# Mutating a minibinder against ribosomal protein bS20

The target was small ribosomal subunit protein bS20 from Gammaproteobacteria: MANTAQARKRVRQADTRRLRNMSQNSSMRTIIKKFNKMIESNMIKEAKEFFTDVVKKVDTMVTKKLIHLNRASRLKSRLSKKLAAHSSK

The starting design was a 66-residue minibinder: MSAREAEMERLIEKYAELAAANAGEGDPAEDDIEFRLFEESADLSEEEFKEVFRAKLKRKAELLSQ

Modelled complex:
């Protein structure tokens, strides 16, 4: 069970940092939006090529400490699954 | 209220509940819900998206202060 007072402080501090880094979150949203549009438009070959750029971008964000490694891995996995699902159909 | 807006409100509340319960320890369910919010907000302007993002953080802070 977490220490409630110190845990609340740590969460508020992390949330404040995320808010200050809003431009990075907007970039991630733009990536997801563009990728999903390619999938919805059945542009699978283009989506595969763009996914390479996505991997590079999120890996750079991890190196710059803008997002945690686990978060980047989960995003990549989510998009990869979408790509694989449409590629096999 | 549209079905998409209702889904975003549901995701905001669910995110806040999970994040408050985890007290910032990180959880795969938190990330998945946040990515769902990015997807559901795709048609919003940048200003509207920023307000959605602020709303989920604000609701999380409210639950933690209870």
């Amino acid at each position: 069970m977490a220490n409630t007072a110190q845990a609340r402080k740590r969460v508020r501090q992390a949330d404040t940092r995320r808010l200050r880094n809003m431009s990075q979150n907007s970039s991630m949203r733009t990536i997801i939006k563009k990728f999903n549009k390619m999938i919805e438009s059945n542009m699978i070959k283009e989506a595969k090529e763009f996914f390479t750029d996505v991997v590079k971008k999120v890996d750079t964000m991890v190196t710059k400490k803008l997002i945690h490694l686990n978060r980047a891995s989960r995003l990549k996995s989510r998009l990869s699954k979408k790509l694989a699902a449409h590629s096999s159909k | 209220m549209s079905a998409r807006e209702a889904e975003m409100e549901r995701l905001i509340e669910k995110y806040a509940e999970l994040a408050a319960a985890n007290a910032g320890e990180g959880d795969p369910a938190e990330d998945d819900i946040e990515f769902r919010l990015f997807e559901e907000s795709a048609d919003l302007s940048e200003e509207e998206f920023k307000e959605v993002f602020r709303a989920k953080l604000k609701r999380k802070a409210e639950l933690l202060s209870q």

The site was helical and strongly basic. On the target, Arg18, Arg29, Lys33, Arg71, Arg74, Arg78 and Lys82 surrounded the nonpolar side chains of Met22, Met28, Ile32 and Leu75. The binder met this surface mainly with its second and third helices and the loop between them. All structures and binding effects described here were computed, not measured. Each step mutated the best design so far, called the parent, and was compared with it.

1. E25L + F35E + K56E decreased binding, according to the structural model. The variant could not be placed on the target with confidence. In the parent, the binder's Phe35 had rested against the target's Arg71, Arg74, Leu75 and Arg78, whereas its Glu25 only grazed the target and its Lys56 sat near the like-charged target Arg18. Losing the ring was a plausible cause, though the three mutations were not separated. The starting design remained the parent.

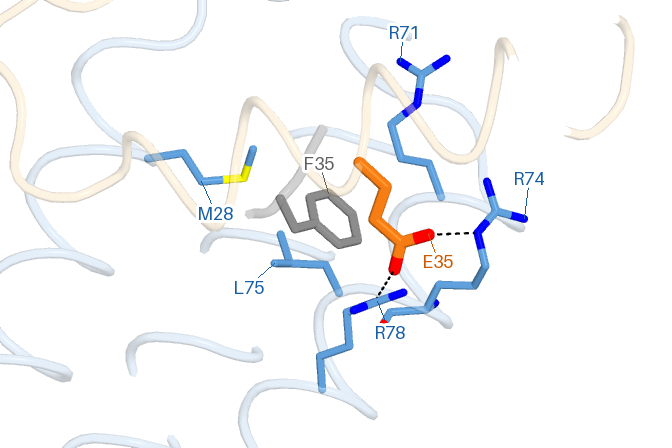
F35E beside target Met28, Arg71, Arg74, Leu75 and Arg78, with the old side chain gray, the new one orange and target residues blue. These views use one predicted model apiece and draw its polar contacts as dashes; a bond that most other predictions lack is treated as absent in the text.

2. F53Q gave an interaction predicted to be far stronger than the parent's. The binder's Phe53, in helix 3, had lain against target Met22 and Asn25. Glutamine stayed against Asn25 and added a hydrogen bond to it, which a phenyl ring cannot offer. The binder's Phe35 also reached target Ile32, and its Phe38 reached Asn25, so the gain may have reflected better seating as well as amide pairing. F53Q was carried forward.

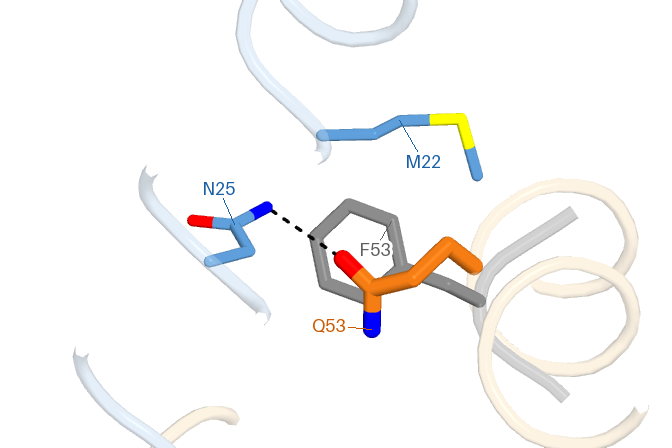
F53Q with target Met22 and Asn25.

3. A61L left the binder's predicted hold on the target looser. The binder's Ala61, in helix 3, had made no consistent contact, and leucine reached target Arg12. Meanwhile, binder Glu34 lost its salt bridge to target Arg71, and binder Phe35 lost touch with Ile32. Extra bulk at the edge may have disturbed the middle of the interface. The mutation was dropped.

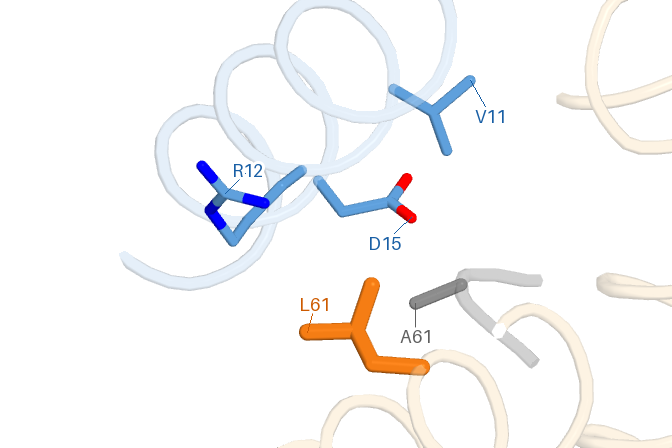
A61L with target Val11, Arg12 and Asp15.

4. E7R + E46D + K58R sharply decreased binding in the model. Binder positions 7 and 58 had no lasting target contact before or after. At binder position 46, the shorter aspartate kept the salt bridge to target Arg29 but lost the hydrogen bond to Ser26, and both Phe35 and Phe38 of the binder lost some packing. E7R also made the binder less negative against a basic target, but no single cause could be assigned. The parent stayed.

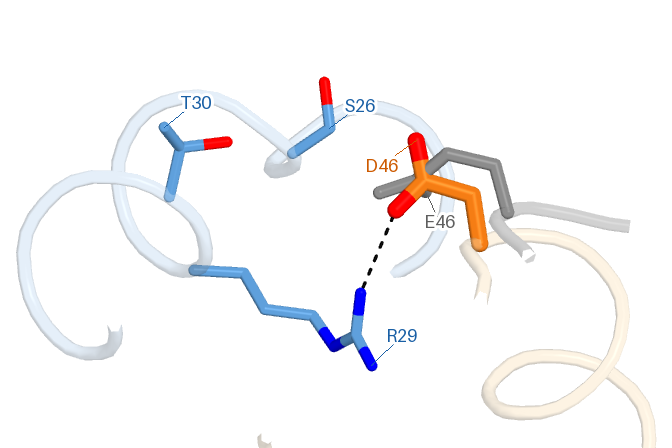
E46D with target Ser26, Arg29 and Thr30.

5. P28E + D31Y + E34W made the predicted interaction much weaker, and no reliable complex emerged. In the parent's helix 2, Pro28 had touched target Arg74, Asp31 had formed salt bridges with Arg71 and Arg74, and Glu34 had paired with Arg71. Exchanging both carboxylates for large aromatic rings may have crowded those arginines while leaving their charge unmatched. None of these mutations was kept.

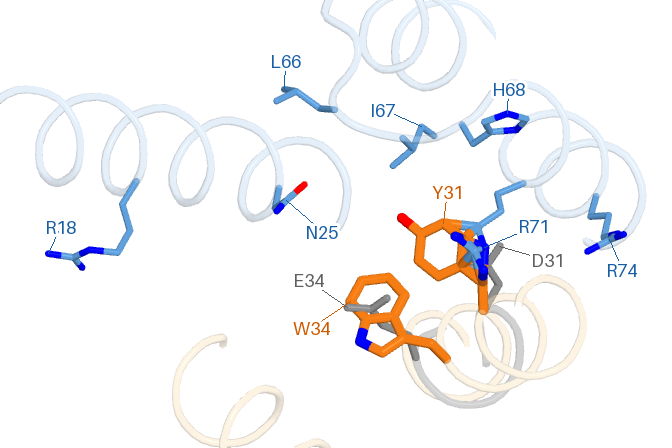
D31Y and E34W amid target residues including Arg18, Asn25, Arg71 and Arg74.

6. P28E + Q53F + A55R tightened the modelled hold. The binder's Glu28 lay against target Arg74, as proline had, and its Arg55 made no regular contact, like the alanine before it. The restored Phe53 gave up the hydrogen bond to target Asn25 but covered Arg18, Met22 and Asn25, while binder Glu34 regained a salt bridge to Arg18. Since glutamine had been the better residue in step 2, the other two mutations may have supplied the gain. All three passed into the new parent.

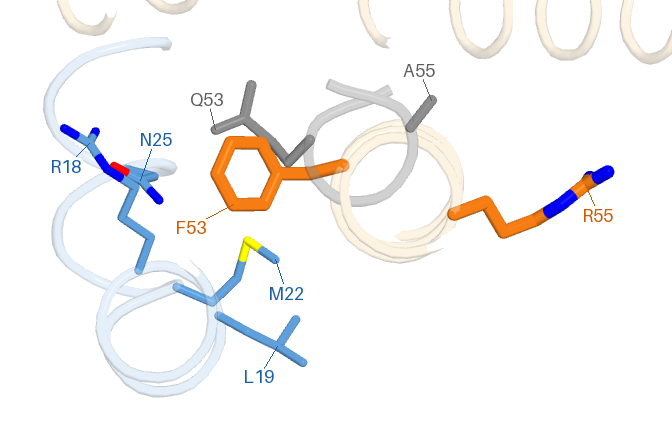
Q53F and A55R with target Arg18, Leu19, Met22 and Asn25.

7. A42S + S45T + F53Q greatly reduced binding, according to the model, and left the binding mode uncertain. In the parent's loop, Ala42 had leaned on target Lys33 and Ser45 had only brushed Arg29. Because F53Q had helped on its own earlier, suspicion fell on the loop, where a branched threonine might have altered the backbone. The contacts could not settle this, and the parent was retained.

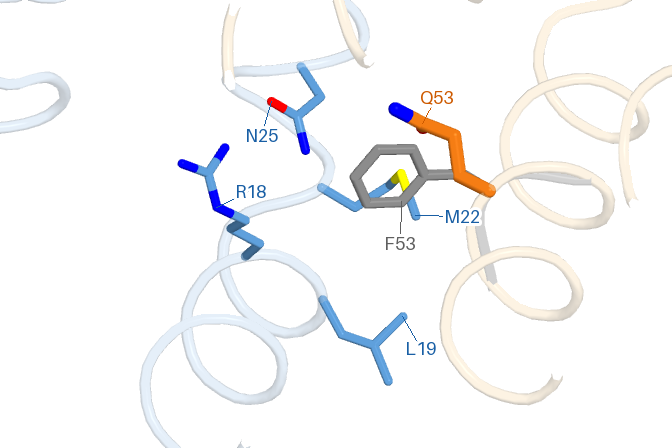
F53Q, with the variant laid onto the parent's pose, near target Arg18, Leu19, Met22 and Asn25.

8. D27E + E46D kept the predicted interaction at about the parent's strength. The binder's Asp27, in a loop, had scarcely reached target Arg74, and the longer glutamate formed a salt bridge with it. Binder Asp46 this time held both target Ser26 and Arg29, suggesting that the shorter acid alone did not explain step 4. The new ion pair brought no evident net gain, perhaps because water competes well for peripheral charges. Neither mutation was adopted.

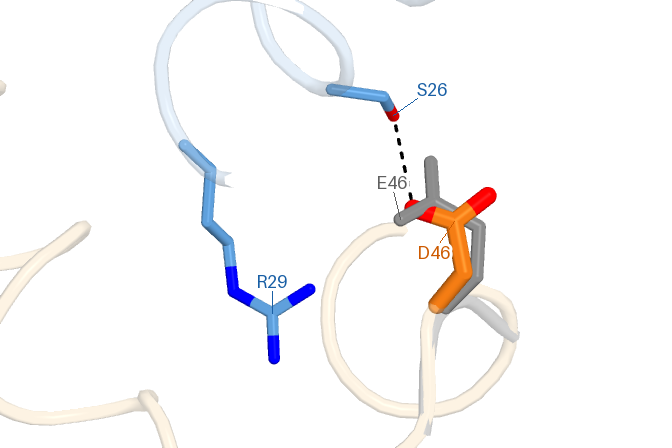
E46D with target Ser26 and Arg29.

9. E34L + F53Q left the computed hold tighter. The binder's Leu34 gave up glutamate's salt bridges to target Arg18 and Arg71 and lay against Arg71 instead, while binder Glu30 took over the ion pair with that arginine. Replacing the ring, binder Gln53 hydrogen-bonded to target Asn25 and the backbone of Met22. Binder Glu39 also gained a hydrogen bond to target Asn36. The glutamine's behaviour echoed step 2, but the credit could not be divided. Both mutations were carried forward.

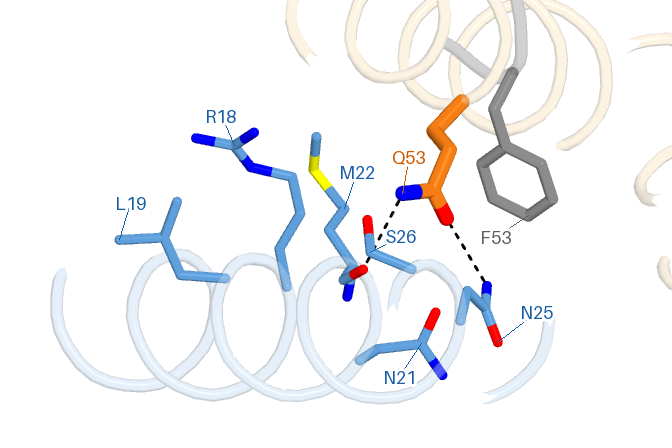
F53Q among target residues including Arg18, Asn21, Met22, Asn25 and Ser26.

10. R54F left binding essentially unaffected in the model. The binder's Arg54, in helix 3, had only skimmed target Met22, and phenylalanine found no stable partner, although binder Leu57 now touched that methionine. The position apparently lay too far outside the interface for a ring to help. The parent was unchanged.

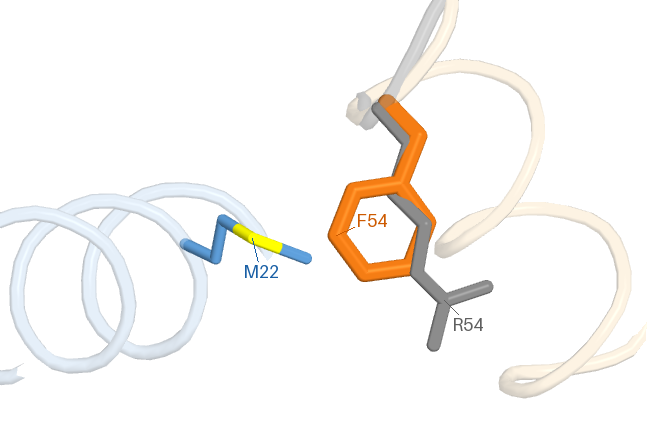
R54F with target Met22.

11. E30V + R36E lost much of the parent's predicted strength, and the model found no dependable placement. Valine removed the carboxylate with which binder Glu30 had bridged to target Arg71. The binder's Arg36, also in helix 2, had made only glancing contact with target Arg78. The missing salt bridge was the visible loss, but the charge reversal could equally have been responsible. Both were discarded.

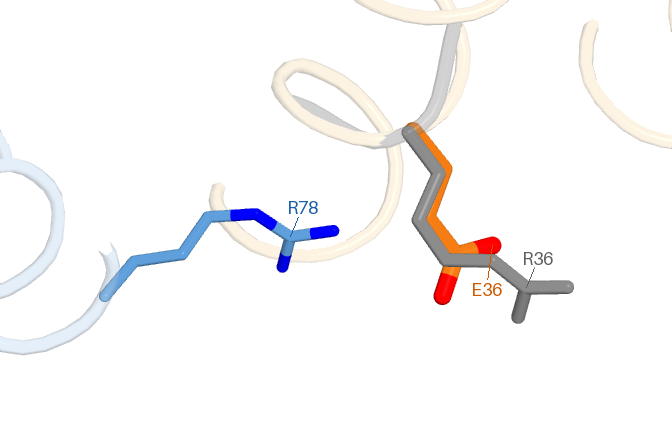
R36E, with the variant laid onto the parent's pose, near target Arg78.

12. E25P + E28D + Q53E made the predicted hold far looser, and the binder shifted on the target. Binder position 25 stayed out of contact, while the new Asp28 gained a salt bridge to target Arg74. Binder Glu53 lost glutamine's contacts with target Met22 and Asn25, and the binder's Phe35 and Glu39 left target Ile32. A carboxylate cannot donate hydrogen bonds as an amide does, which may have mattered, although Q53E was not isolated. The parent stayed.

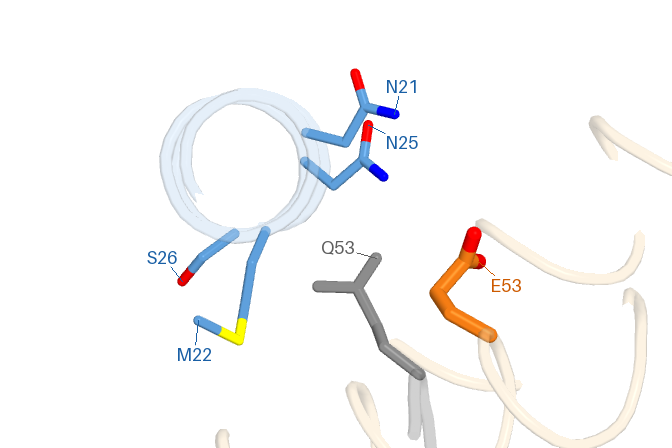
Q53E with target Asn21, Met22, Asn25 and Ser26.

13. E46Q had little effect on binding, according to the model. The binder's Glu46 had hydrogen-bonded to target Ser26 and formed a salt bridge with Arg29, whereas the neutral glutamine only grazed Arg29. These neat-looking polar contacts therefore seemed dispensable in this parent. The mutation was not kept.

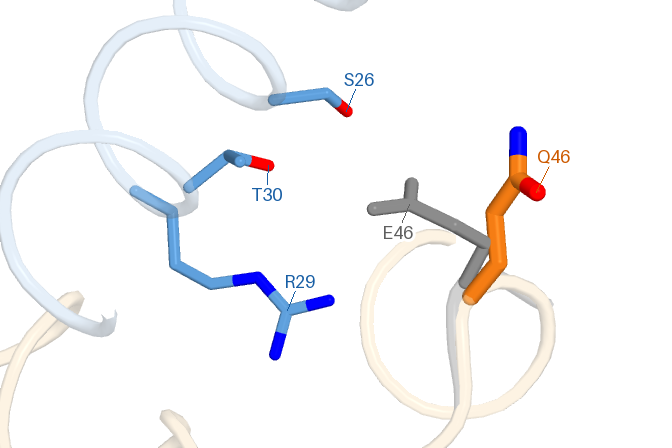
E46Q with target Ser26, Arg29 and Thr30.

14. E39W cost the interaction a great deal of predicted strength, leaving no well-defined complex. The binder's Glu39, in helix 2, had lain against target Ile32, hydrogen-bonded to Asn36 and formed salt bridges with Arg78 and Lys82. Tryptophan removed the charge and added considerable bulk, and either could have spoiled a position so well suited to an acid. Glutamate was retained.

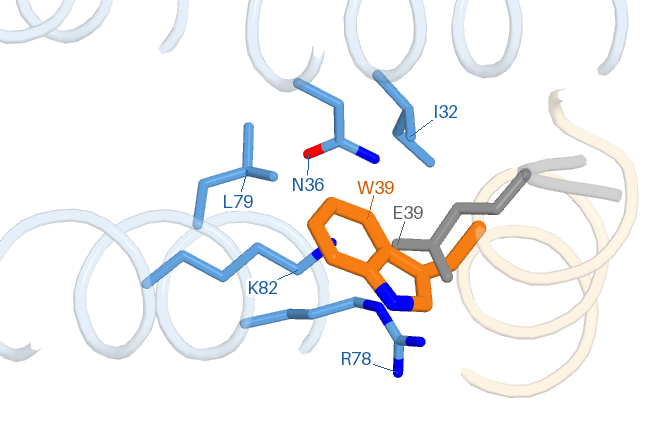
E39W, with the variant laid onto the parent's pose, near target Ile32, Asn36, Arg78, Leu79 and Lys82.

15. F35E + E39D + A42Y loosened the modelled hold severely, again without a trustworthy placement. The binder's Phe35 ring became a charge beside target Ile32 and Leu75, and its Glu39 was shortened, possibly beyond reach of Arg78 and Lys82. A large tyrosine also replaced binder Ala42 against target Lys33. Any of these could have contributed, though F35E had also featured in the loss at step 1. The parent stood.

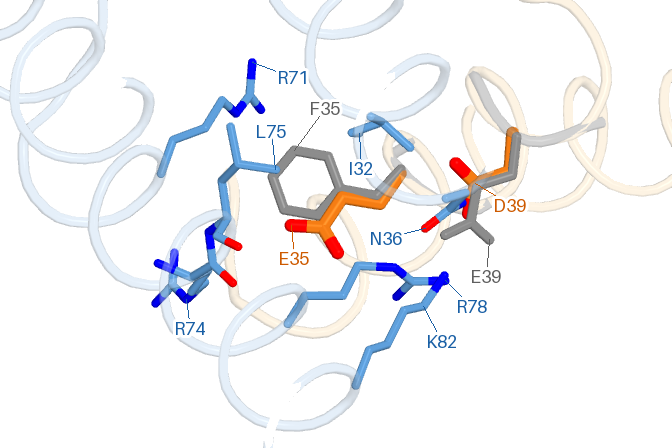
F35E and E39D, with the variant laid onto the parent's pose, near target Ile32, Asn36, Arg71, Arg74, Leu75, Arg78 and Lys82.

16. F35A decreased binding greatly in the model and moved the binder. Its Phe35 had spanned target Ile32, Arg71, Arg74, Leu75 and Arg78, but alanine touched only Arg74 and Leu75. In the new position, binder Glu30 and Asp31 lost their salt bridges to target Arg71. The ring thus appeared to anchor helix 2, filling the space between nonpolar residues and arginine side chains and keeping nearby acids in register. Phenylalanine stayed.

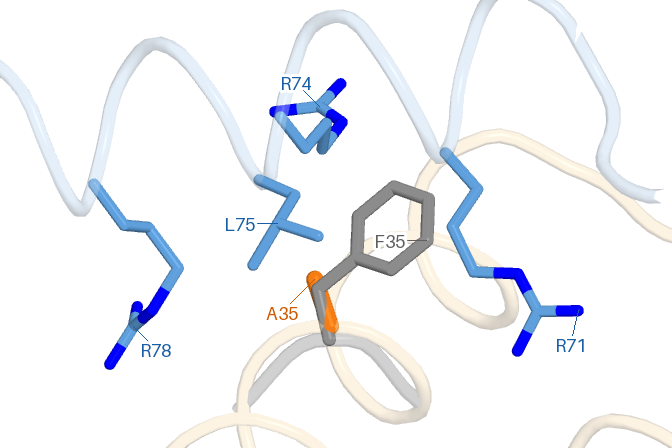
F35A, with the old binder laid onto the new pose, near target Arg71, Arg74, Leu75 and Arg78.

17. A42S preserved roughly the parent's predicted strength. Like alanine, the binder's Ser42 rested against target Lys33 and hydrogen-bonded to it through the backbone, so either small side chain seemed to serve. This made S45T, or the combination, a likelier cause of the loss in step 7, although the parent then had been different. A42S was not adopted.

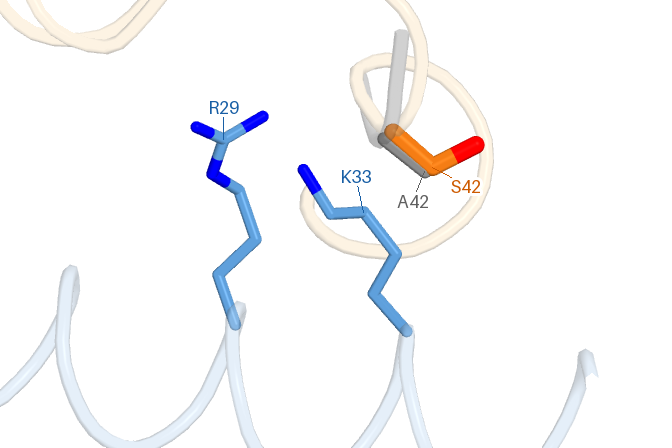
A42S with target Arg29 and Lys33.

18. R36E left the predicted hold far looser, with no convincing binding mode. The contacts did not explain this, since binder Arg36 had hardly touched target Arg78, and an acid might have seemed welcome there. One possibility was that the arginine stabilized the binder's very acidic second helix. R36E alone could therefore have accounted for step 11, leaving the effect of E30V unknown. The parent was kept.

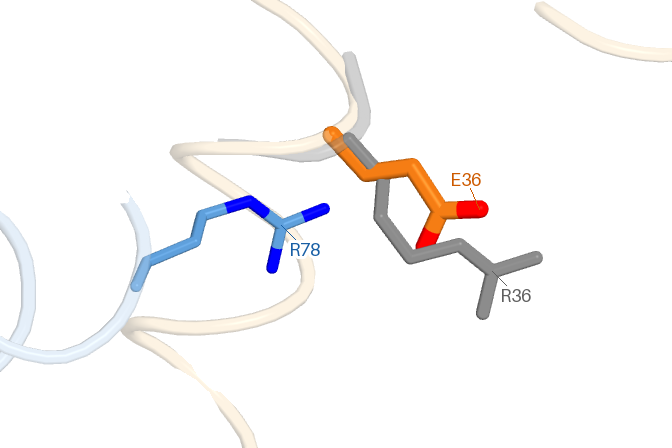
R36E, with the variant laid onto the parent's pose, beside target Arg78.

The best design overall came from step 9 and carried P28E + E34L + F53Q + A55R. It had a confidently modelled interface and was predicted to bind far better than the start.

Its sequence was: MSAREAEMERLIEKYAELAAANAGEGDEAEDDILFRLFEESADLSEEEFKEVQRRKLKRKAELLSQ

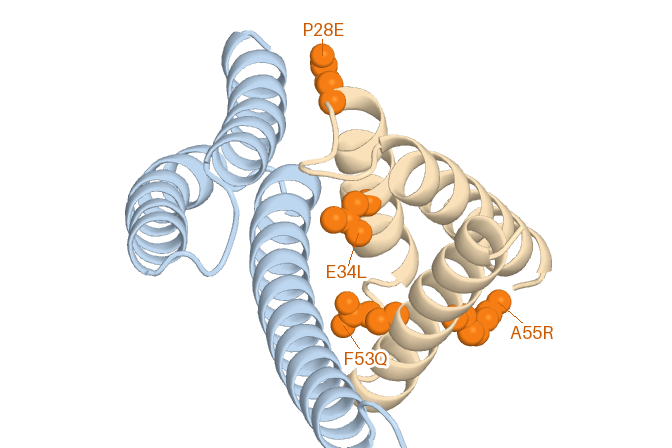
The whole final complex, with the target pale blue, the binder pale orange and side chains that differ from the start as orange spheres.

The predictions favored a binder whose second helix set aromatic rings into the target's nonpolar patch and ringed them with acids. The clearest anchor was binder Phe35, between target Ile32, Leu75 and the neighboring arginines. Binder Phe38 covered target Asn25, Met28, Arg29 and Ile32, although it was never mutated. Among the binder's acids, Glu39, facing target Arg78 and Lys82, had the most direct support, while Glu30, Asp31 and Asp32 paired with the target's arginines without being tested singly. Binder position 34 accepted leucine against target Arg71. At binder position 53, the models on balance preferred a neutral amide that could hydrogen-bond to target Asn25. A small residue served at binder position 42, and positions 46 and 54 tolerated the substitutions tried singly.

The predictions argued against shrinking or charging the binder's Phe35, putting a bulky ring at 39, enlarging Ala61 to leucine, or making Arg36 acidic. Basic as the target was, more negative charge or an extra salt bridge did not reliably improve modelled binding.